Client: My target is the VWFA domain of human calcium-activated chloride channel regulator 2: VVCLVLDVSSKMAEADRLLQLQQAAEFYLMQIVEIHTFVGIASFDSKGEIRAQLHQINSNDDRKLLVSYLPTTVSAKTDISICSGLKKGFEVVEKLNGKAYGSVMILVTSGDDKLLGNCLPTVLSSGSTIHSIALGSSAAPNLEELSRLTGGLKFFVPDISNSNSMIDAFSRI

The starting design is a 63-residue minibinder: MFKSYELSQIAFKLAIIAIAEKHSKAGTEEERKERRKRYKKLQEELLKEYEKRKKEEEEEEKQ

Where does it sit?

Consultant: Its first helix lies across a largely hydrophobic target surface that includes Ala24, Phe27, Ile133 and Phe155, beside the loop carrying Ile160. Its second helix reaches target Ile32 and Met166. All structures and binding outcomes here are computed, not measured.

Client: The first candidate puts leucine in place of Gln9, which hydrogen-bonds to target Gln20 and Ala24. Upgrade or downgrade?

Consultant: Neither; a predicted sideways move, so the starting design stays. Leucine rests against target Gln23 and Ala24, perhaps trading hydrogen bonds for packing of similar worth.

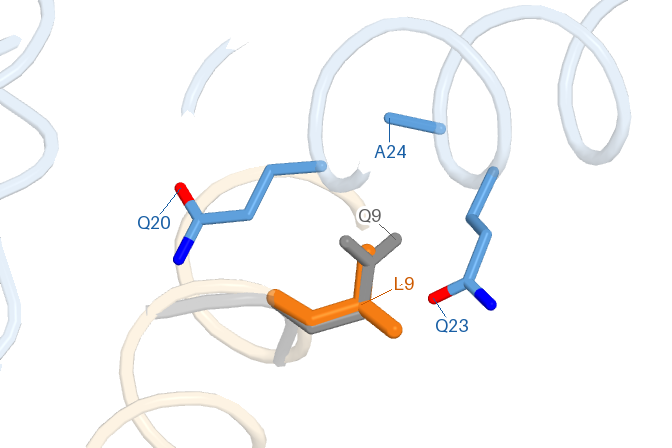
Leucine (orange) in place of binder Gln9 (gray), with target Gln20, Gln23 and Ala24 (blue). Only one of the repeated predictions is pictured each time, with dashes for its possible hydrogen bonds; only those that persist from model to model count as bonds in the text.

Client: Next come glutamate in place of Tyr5 and Ala18, and leucine in place of Gln9 and Ala11. On the target, Tyr5 touches Asp16, Leu19, Gln20 and Gln23; Gln9, Gln20 and Ala24; Ala11, Val157 and Met166; and Ala18, Phe155. Harmful or helpful?

Consultant: Slightly helpful, as modelled, making this the current lead. Leu9 meets target Gln20, Gln23 and Ala24, and Leu11 reaches Pro158, Met166 and Phe170. Glu18 keeps target Phe155, while Glu5 sits near the like-charged Asp16. Added packing may outweigh that repulsion, but no single replacement can take the credit.

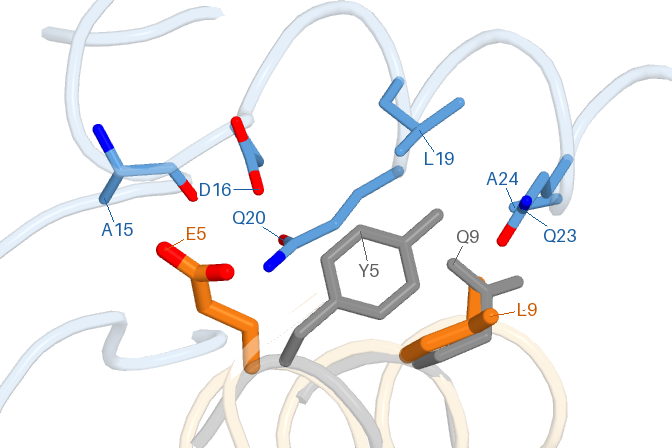
Glutamate in place of Tyr5 and leucine in place of Gln9, with target Asp16, Gln20 and Gln23.

Client: Does arginine in place of Lys54, which only grazes target Ser163 and Asn164, give tighter binding?

Consultant: No, predicted binding is essentially unchanged, and lysine stays. Arginine leans on target Asn164, apparently to little effect.

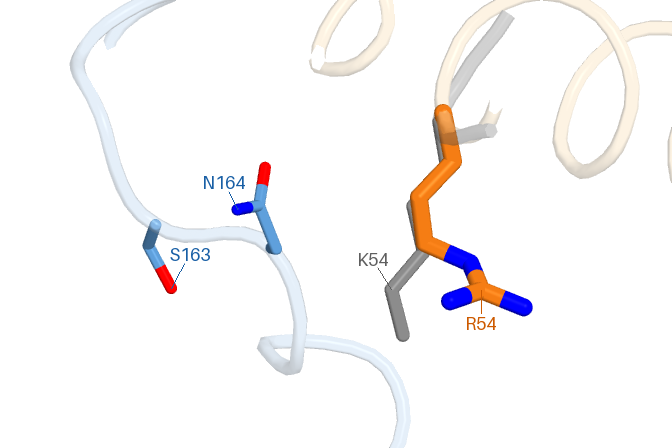
Arginine in place of Lys54, with target Ser163 and Asn164.

Client: Would isoleucine in place of Leu14, which contacts target Phe170, mature affinity?

Consultant: No, it erodes predicted affinity and is dropped. Isoleucine still meets Phe170, but branching next to the backbone may fit this helical position less well.

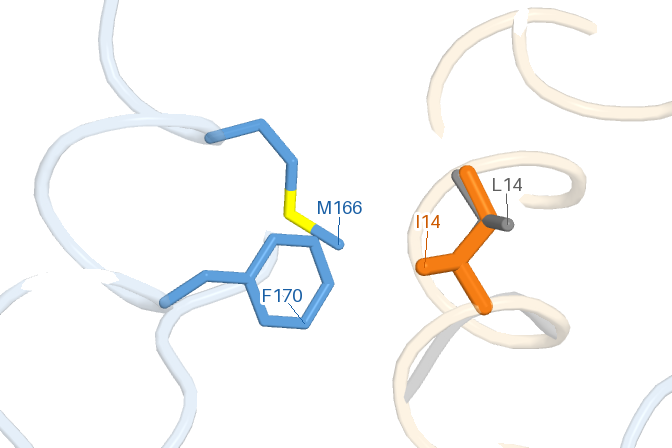
Isoleucine in place of Leu14, with target Met166 and Phe170.

Client: Binder His23 touches target Val104 and Thr129 and hydrogen-bonds to His131. Does glutamate in place of His23 strengthen or weaken binding?

Consultant: It is predicted to strengthen it, and joins the current lead. Glutamate keeps Val104 and the His131 bond while losing Thr129. A carboxylate may be a better partner for that target histidine.

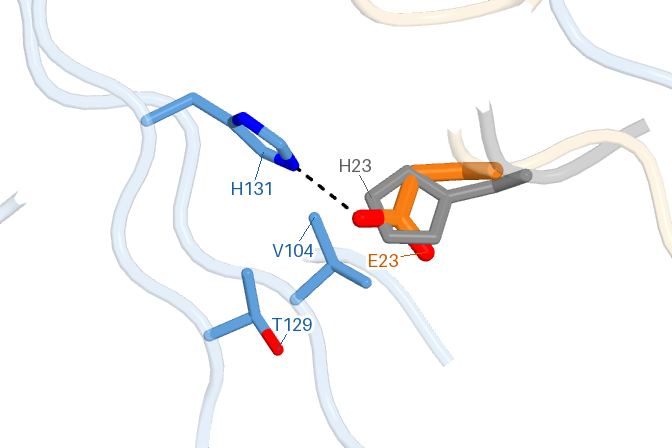
Glutamate in place of His23, with target Val104, Thr129 and His131.

Client: Now aspartate in place of Leu11, currently against target Ile167, and methionine in place of Glu23, the partner of target His131. Upgrade or downgrade?

Consultant: Neither, by prediction, so the current lead stands. Asp11 hydrogen-bonds to target Ser161 and Ser165, while Met23 keeps target Val104 but loses His131. A gain and a loss may cancel.

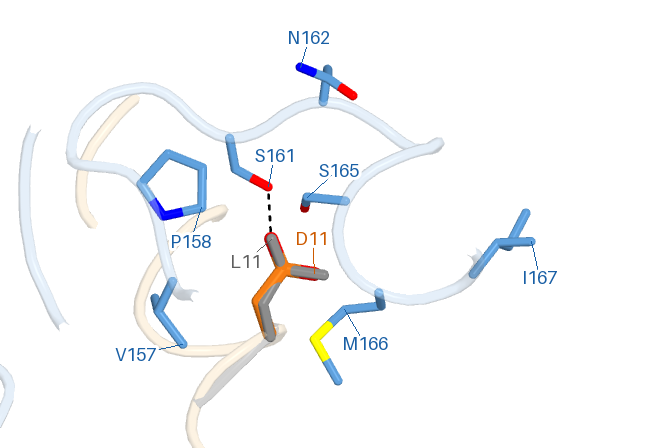
Aspartate in place of Leu11, with target Ser161, Ser165 and Ile167.

Client: Take methionine in place of Leu42, which brushes target Ile32, and leucine in place of Glu57, which has no lasting target contact. Harmful or helpful?

Consultant: Slightly helpful in the prediction, and both carry forward. Met42 settles against Ile32, while Leu57 finds no regular partner. Methionine's longer reach is a plausible reason, though its effect isn't isolated.

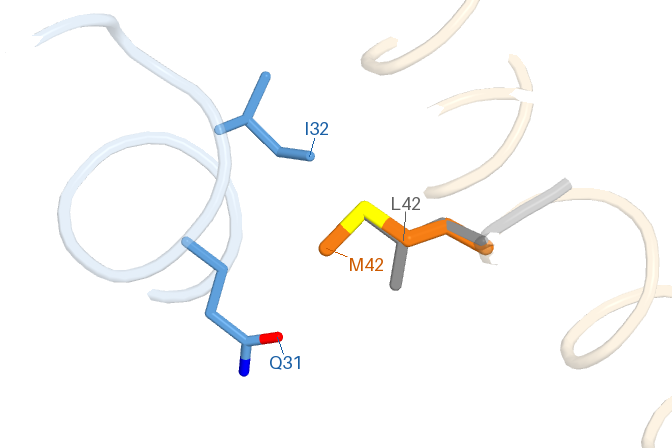
Methionine in place of Leu42, with target Gln31 and Ile32.

Client: Binder Ile16 contacts target Ala24, Phe27, Tyr28 and Ile32, and Lys22 contacts target His131 and Leu153. Is binding tighter with valine in place of Ile16 and tyrosine in place of Lys22?

Consultant: No, computed binding is about the same, and neither is kept. Valine loses Ala24 and Ile32, while tyrosine adds a hydrogen bond to the backbone of target Gly151, possibly compensating.

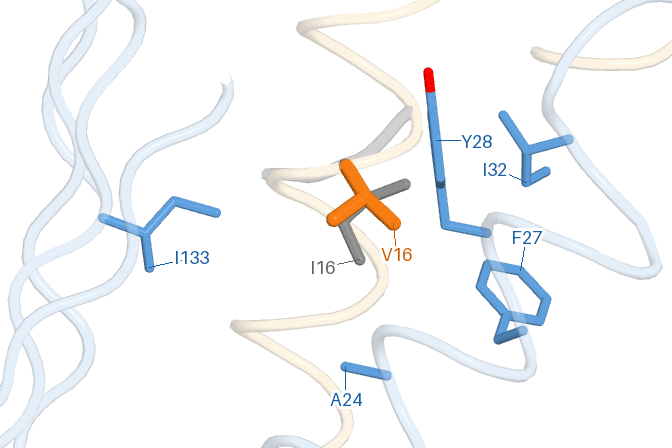
Valine in place of Ile16, with target Ala24, Phe27, Tyr28 and Ile32.

Client: Would methionine in place of Leu14, against target Phe170, count as affinity-maturing?

Consultant: No, expected affinity stays flat, and leucine remains. Methionine keeps the Phe170 contact. Like leucine and unlike isoleucine, it has no branch next to the backbone, which may be why it is tolerated.

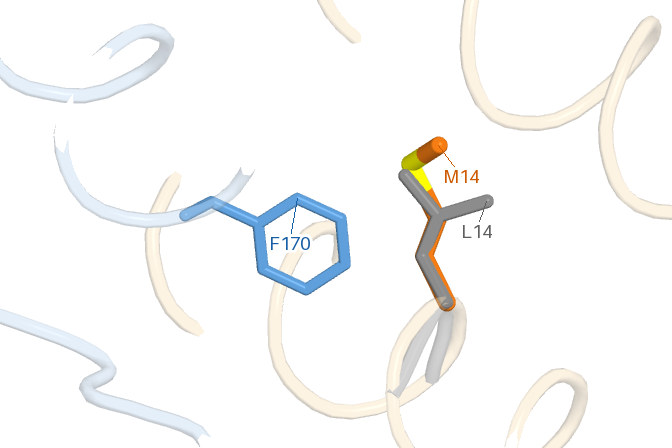
Methionine in place of Leu14, with target Phe170.

Client: Binder Ser4 hydrogen-bonds to the backbone of target Ile160. Does leucine in place of Ser4 strengthen or weaken binding?

Consultant: It is predicted to weaken it, so serine stays. Leucine touches Ile160 but has no hydroxyl, suggesting that packing cannot make up for this hydrogen bond.

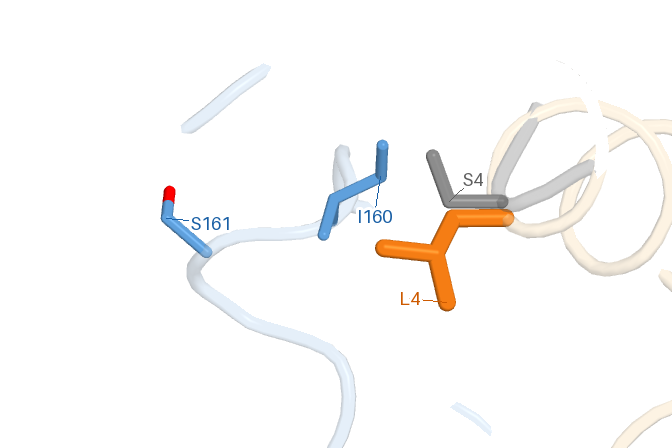
Leucine in place of Ser4, with target Ile160 and Ser161.

Client: Arginine in place of Lys54 comes up again, with the lysine now just skimming target Asn164. Upgrade or downgrade?

Consultant: A slight predicted upgrade, giving a new current lead. Arginine rests on target Ser163, binder Leu57 now reaches target Asn162 and Ser163, and binder Tyr50 meets target Ile160. The neighbouring Leu57, absent last time, may explain the different result.

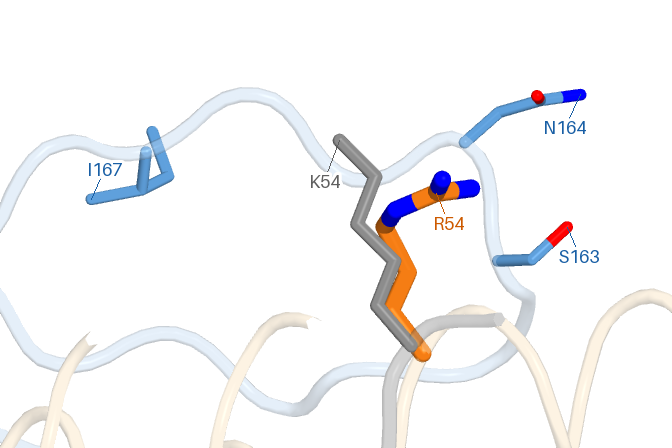
Arginine in place of Lys54, with target Ser163, Asn164 and Ile167.

Client: Is methionine in place of Glu18, which lies against target Phe155, harmful or helpful?

Consultant: Harmful, as modelled, so glutamate stays. Methionine keeps Phe155 and adds target Phe170, but binder Tyr39 loses target Ile32 and Tyr50 loses target Ile160. The local gain may come at the expense of the second helix's fit.

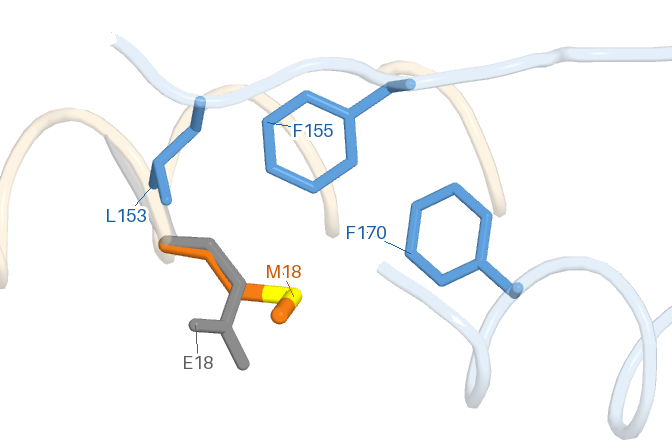
Methionine in place of Glu18, with target Phe155 and Phe170.

Client: Consider leucine in place of Met1 and Ile16, methionine in place of Leu11, and serine in place of Glu23. On the target, Met1 touches Leu19 and Gln20, Ile16 covers the Phe27 patch, Leu11 grazes the Pro158 region, and Glu23 meets Val104 and His131. Does this candidate bind more tightly?

Consultant: No; predicted binding is weaker, and it is set aside. Leu1 adds target Asp16, and Met11 engages target Pro158, Met166 and Phe170. Leu16 trades target Phe27 and Ile32 for Ile133, while Ser23 keeps the His131 bond without Val104. Those losses may matter, but the effects can't be separated.

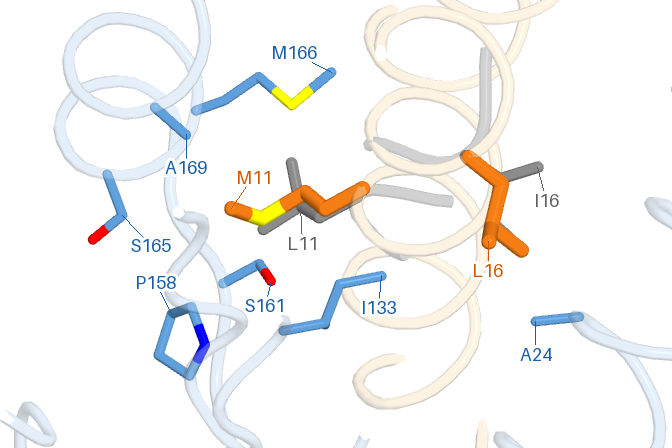
Leucine in place of Ile16 and methionine in place of Leu11, with target Ala24, Ile133, Pro158 and Met166.

Client: What about valine in place of Met1, which contacts target Leu19 and Gln20, with tyrosine in place of Leu7, which contacts target Ile160? Does that mature affinity?

Consultant: No, it sharply erodes predicted affinity, and both are dropped. Val1 loses touch with the target, while Tyr7 meets target Ile160 and Ser163. Binder Ser4 and Ser8 lose their bonds to Ile160. The shorter valine, the bulkier tyrosine or both could be responsible.

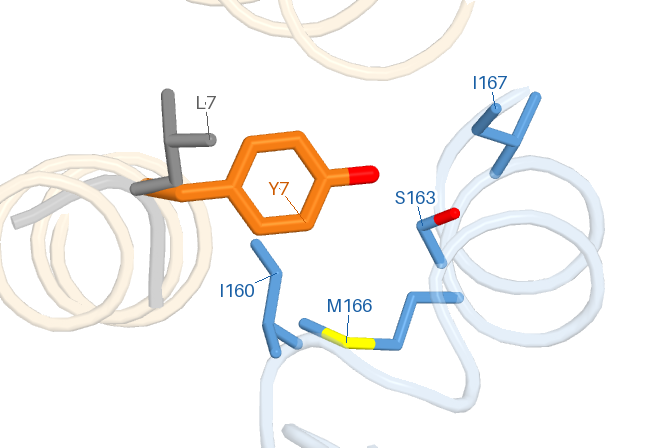
Tyrosine in place of Leu7, with target Ile160 and Ser163.

Client: Binder Ser8 hydrogen-bonds to the target backbone at Pro158 and Ile160, and Glu61 bonds to target Ser163. Do leucine in place of Ser8 and serine in place of Glu61 strengthen or weaken binding?

Consultant: They are predicted to weaken it greatly, so the current lead holds. Leu8 presses against target Val157, Pro158, Asp159 and Met166, and Ser61 makes no lasting contact. Losing hydrogen bonds at either position could loosen the hold on this loop.

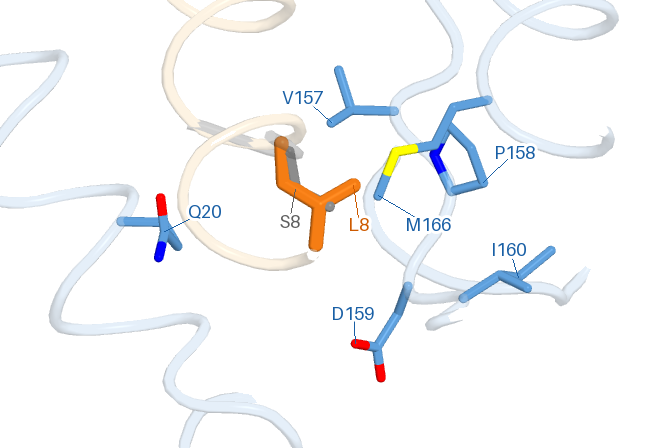
Leucine in place of Ser8, with target Pro158, Asp159 and Ile160.

Client: Is threonine in place of Tyr50, which rests on target Ile160, an upgrade or a downgrade?

Consultant: A large predicted downgrade, so tyrosine stays. Threonine falls short of the target, and binder Met1 and Ser4 lose contacts too. The ring may brace the Ile160 loop against the first helix.

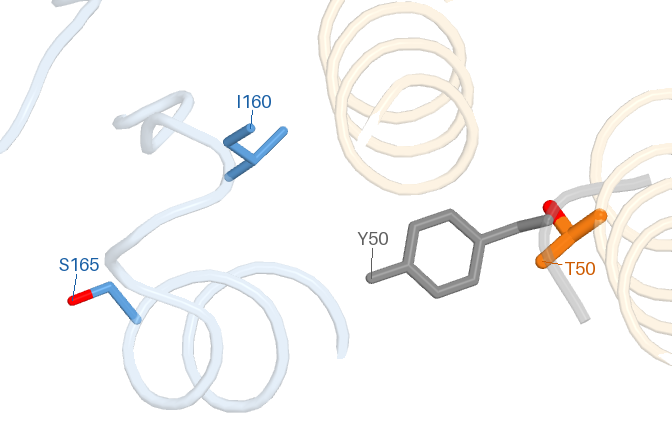
Threonine in place of Tyr50, with target Ile160 and Ser165.

Client: Now histidine in place of Ser8, threonine in place of Ile19, and leucine in place of Ile17 and Met42. On the target, Ser8 bonds to Pro158 and Ile160; Ile19 touches Ile106, His131, Ile133 and Phe155; Ile17 and Met42 share Phe27. Harmful or helpful?

Consultant: Very harmful in the prediction, and none is kept. His8 retains the Pro158 bond but not that to Ile160, Thr19 loses Ile133 and Phe155, and both leucines leave Phe27. Thinner hydrophobic packing and a crowded loop are plausible causes, with no single culprit established.

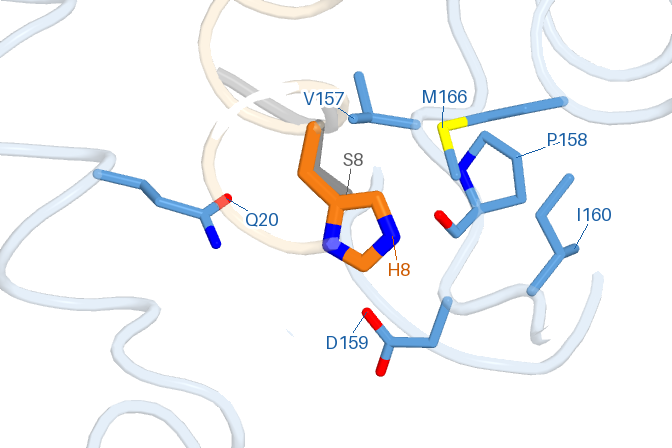
Histidine in place of Ser8, with target Pro158, Asp159 and Ile160.

Client: Binder Phe12 nestles among target Gln20, Leu21, Ala24, Val108, Ile133, Leu135 and Val157. Does valine in place of Phe12 strengthen or weaken binding?

Consultant: Neither; predicted binding stays about the same, and phenylalanine remains. Valine keeps only Ala24, Ile133 and Val157. The contacts don't explain why losing the ring costs so little.

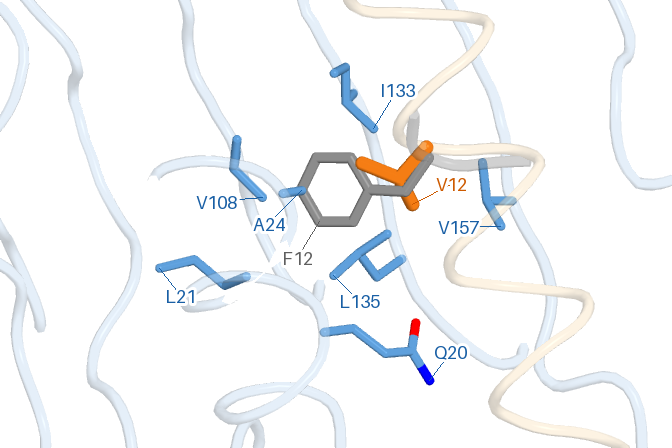
Valine in place of Phe12, with target Leu21, Ala24, Ile133 and Val157.

Client: Which design is best overall?

Consultant: The one with Glu5, Leu9, Leu11, Glu18, Glu23, Met42, Arg54 and Leu57, predicted to bind far better than the start: MFKSEELSLILFKLAIIEIAEKESKAGTEEERKERRKRYKKMQEELLKEYEKRRKELEEEEKQ

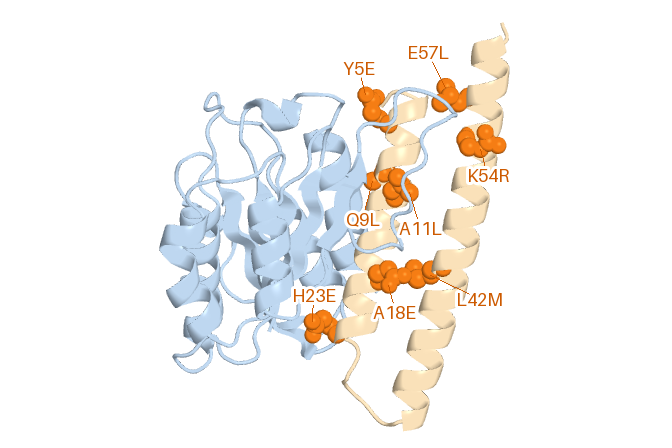
The final complex, with the target pale blue, the binder pale orange and side chains that differ from the start as orange spheres.

Client: So what does this target want from a binder?

Consultant: The predictions favor a hydrophobic helix face with polar contacts at its ends. Binder Phe12, Ile16 and Ile19 cover the target surface around Ala24, Phe27 and Ile133, although position 12 tolerates valine. Position 14 suits leucine or methionine against target Phe170. At one end, glutamate at 23 is preferred over histidine beside target His131. At the other, small serines at 4 and 8 hydrogen-bond to the backbone of the target's Ile160 loop.

On the second helix, they favor keeping the large aromatic Tyr50, with slight gains from Met42 and Leu57 together, and then Arg54. They disfavor isoleucine at 14, methionine at 18, leucine at 4 and threonine at 50. Bulk at 7 or 8 and a polar residue at 19 also look worth avoiding, though that evidence comes only from combined replacements.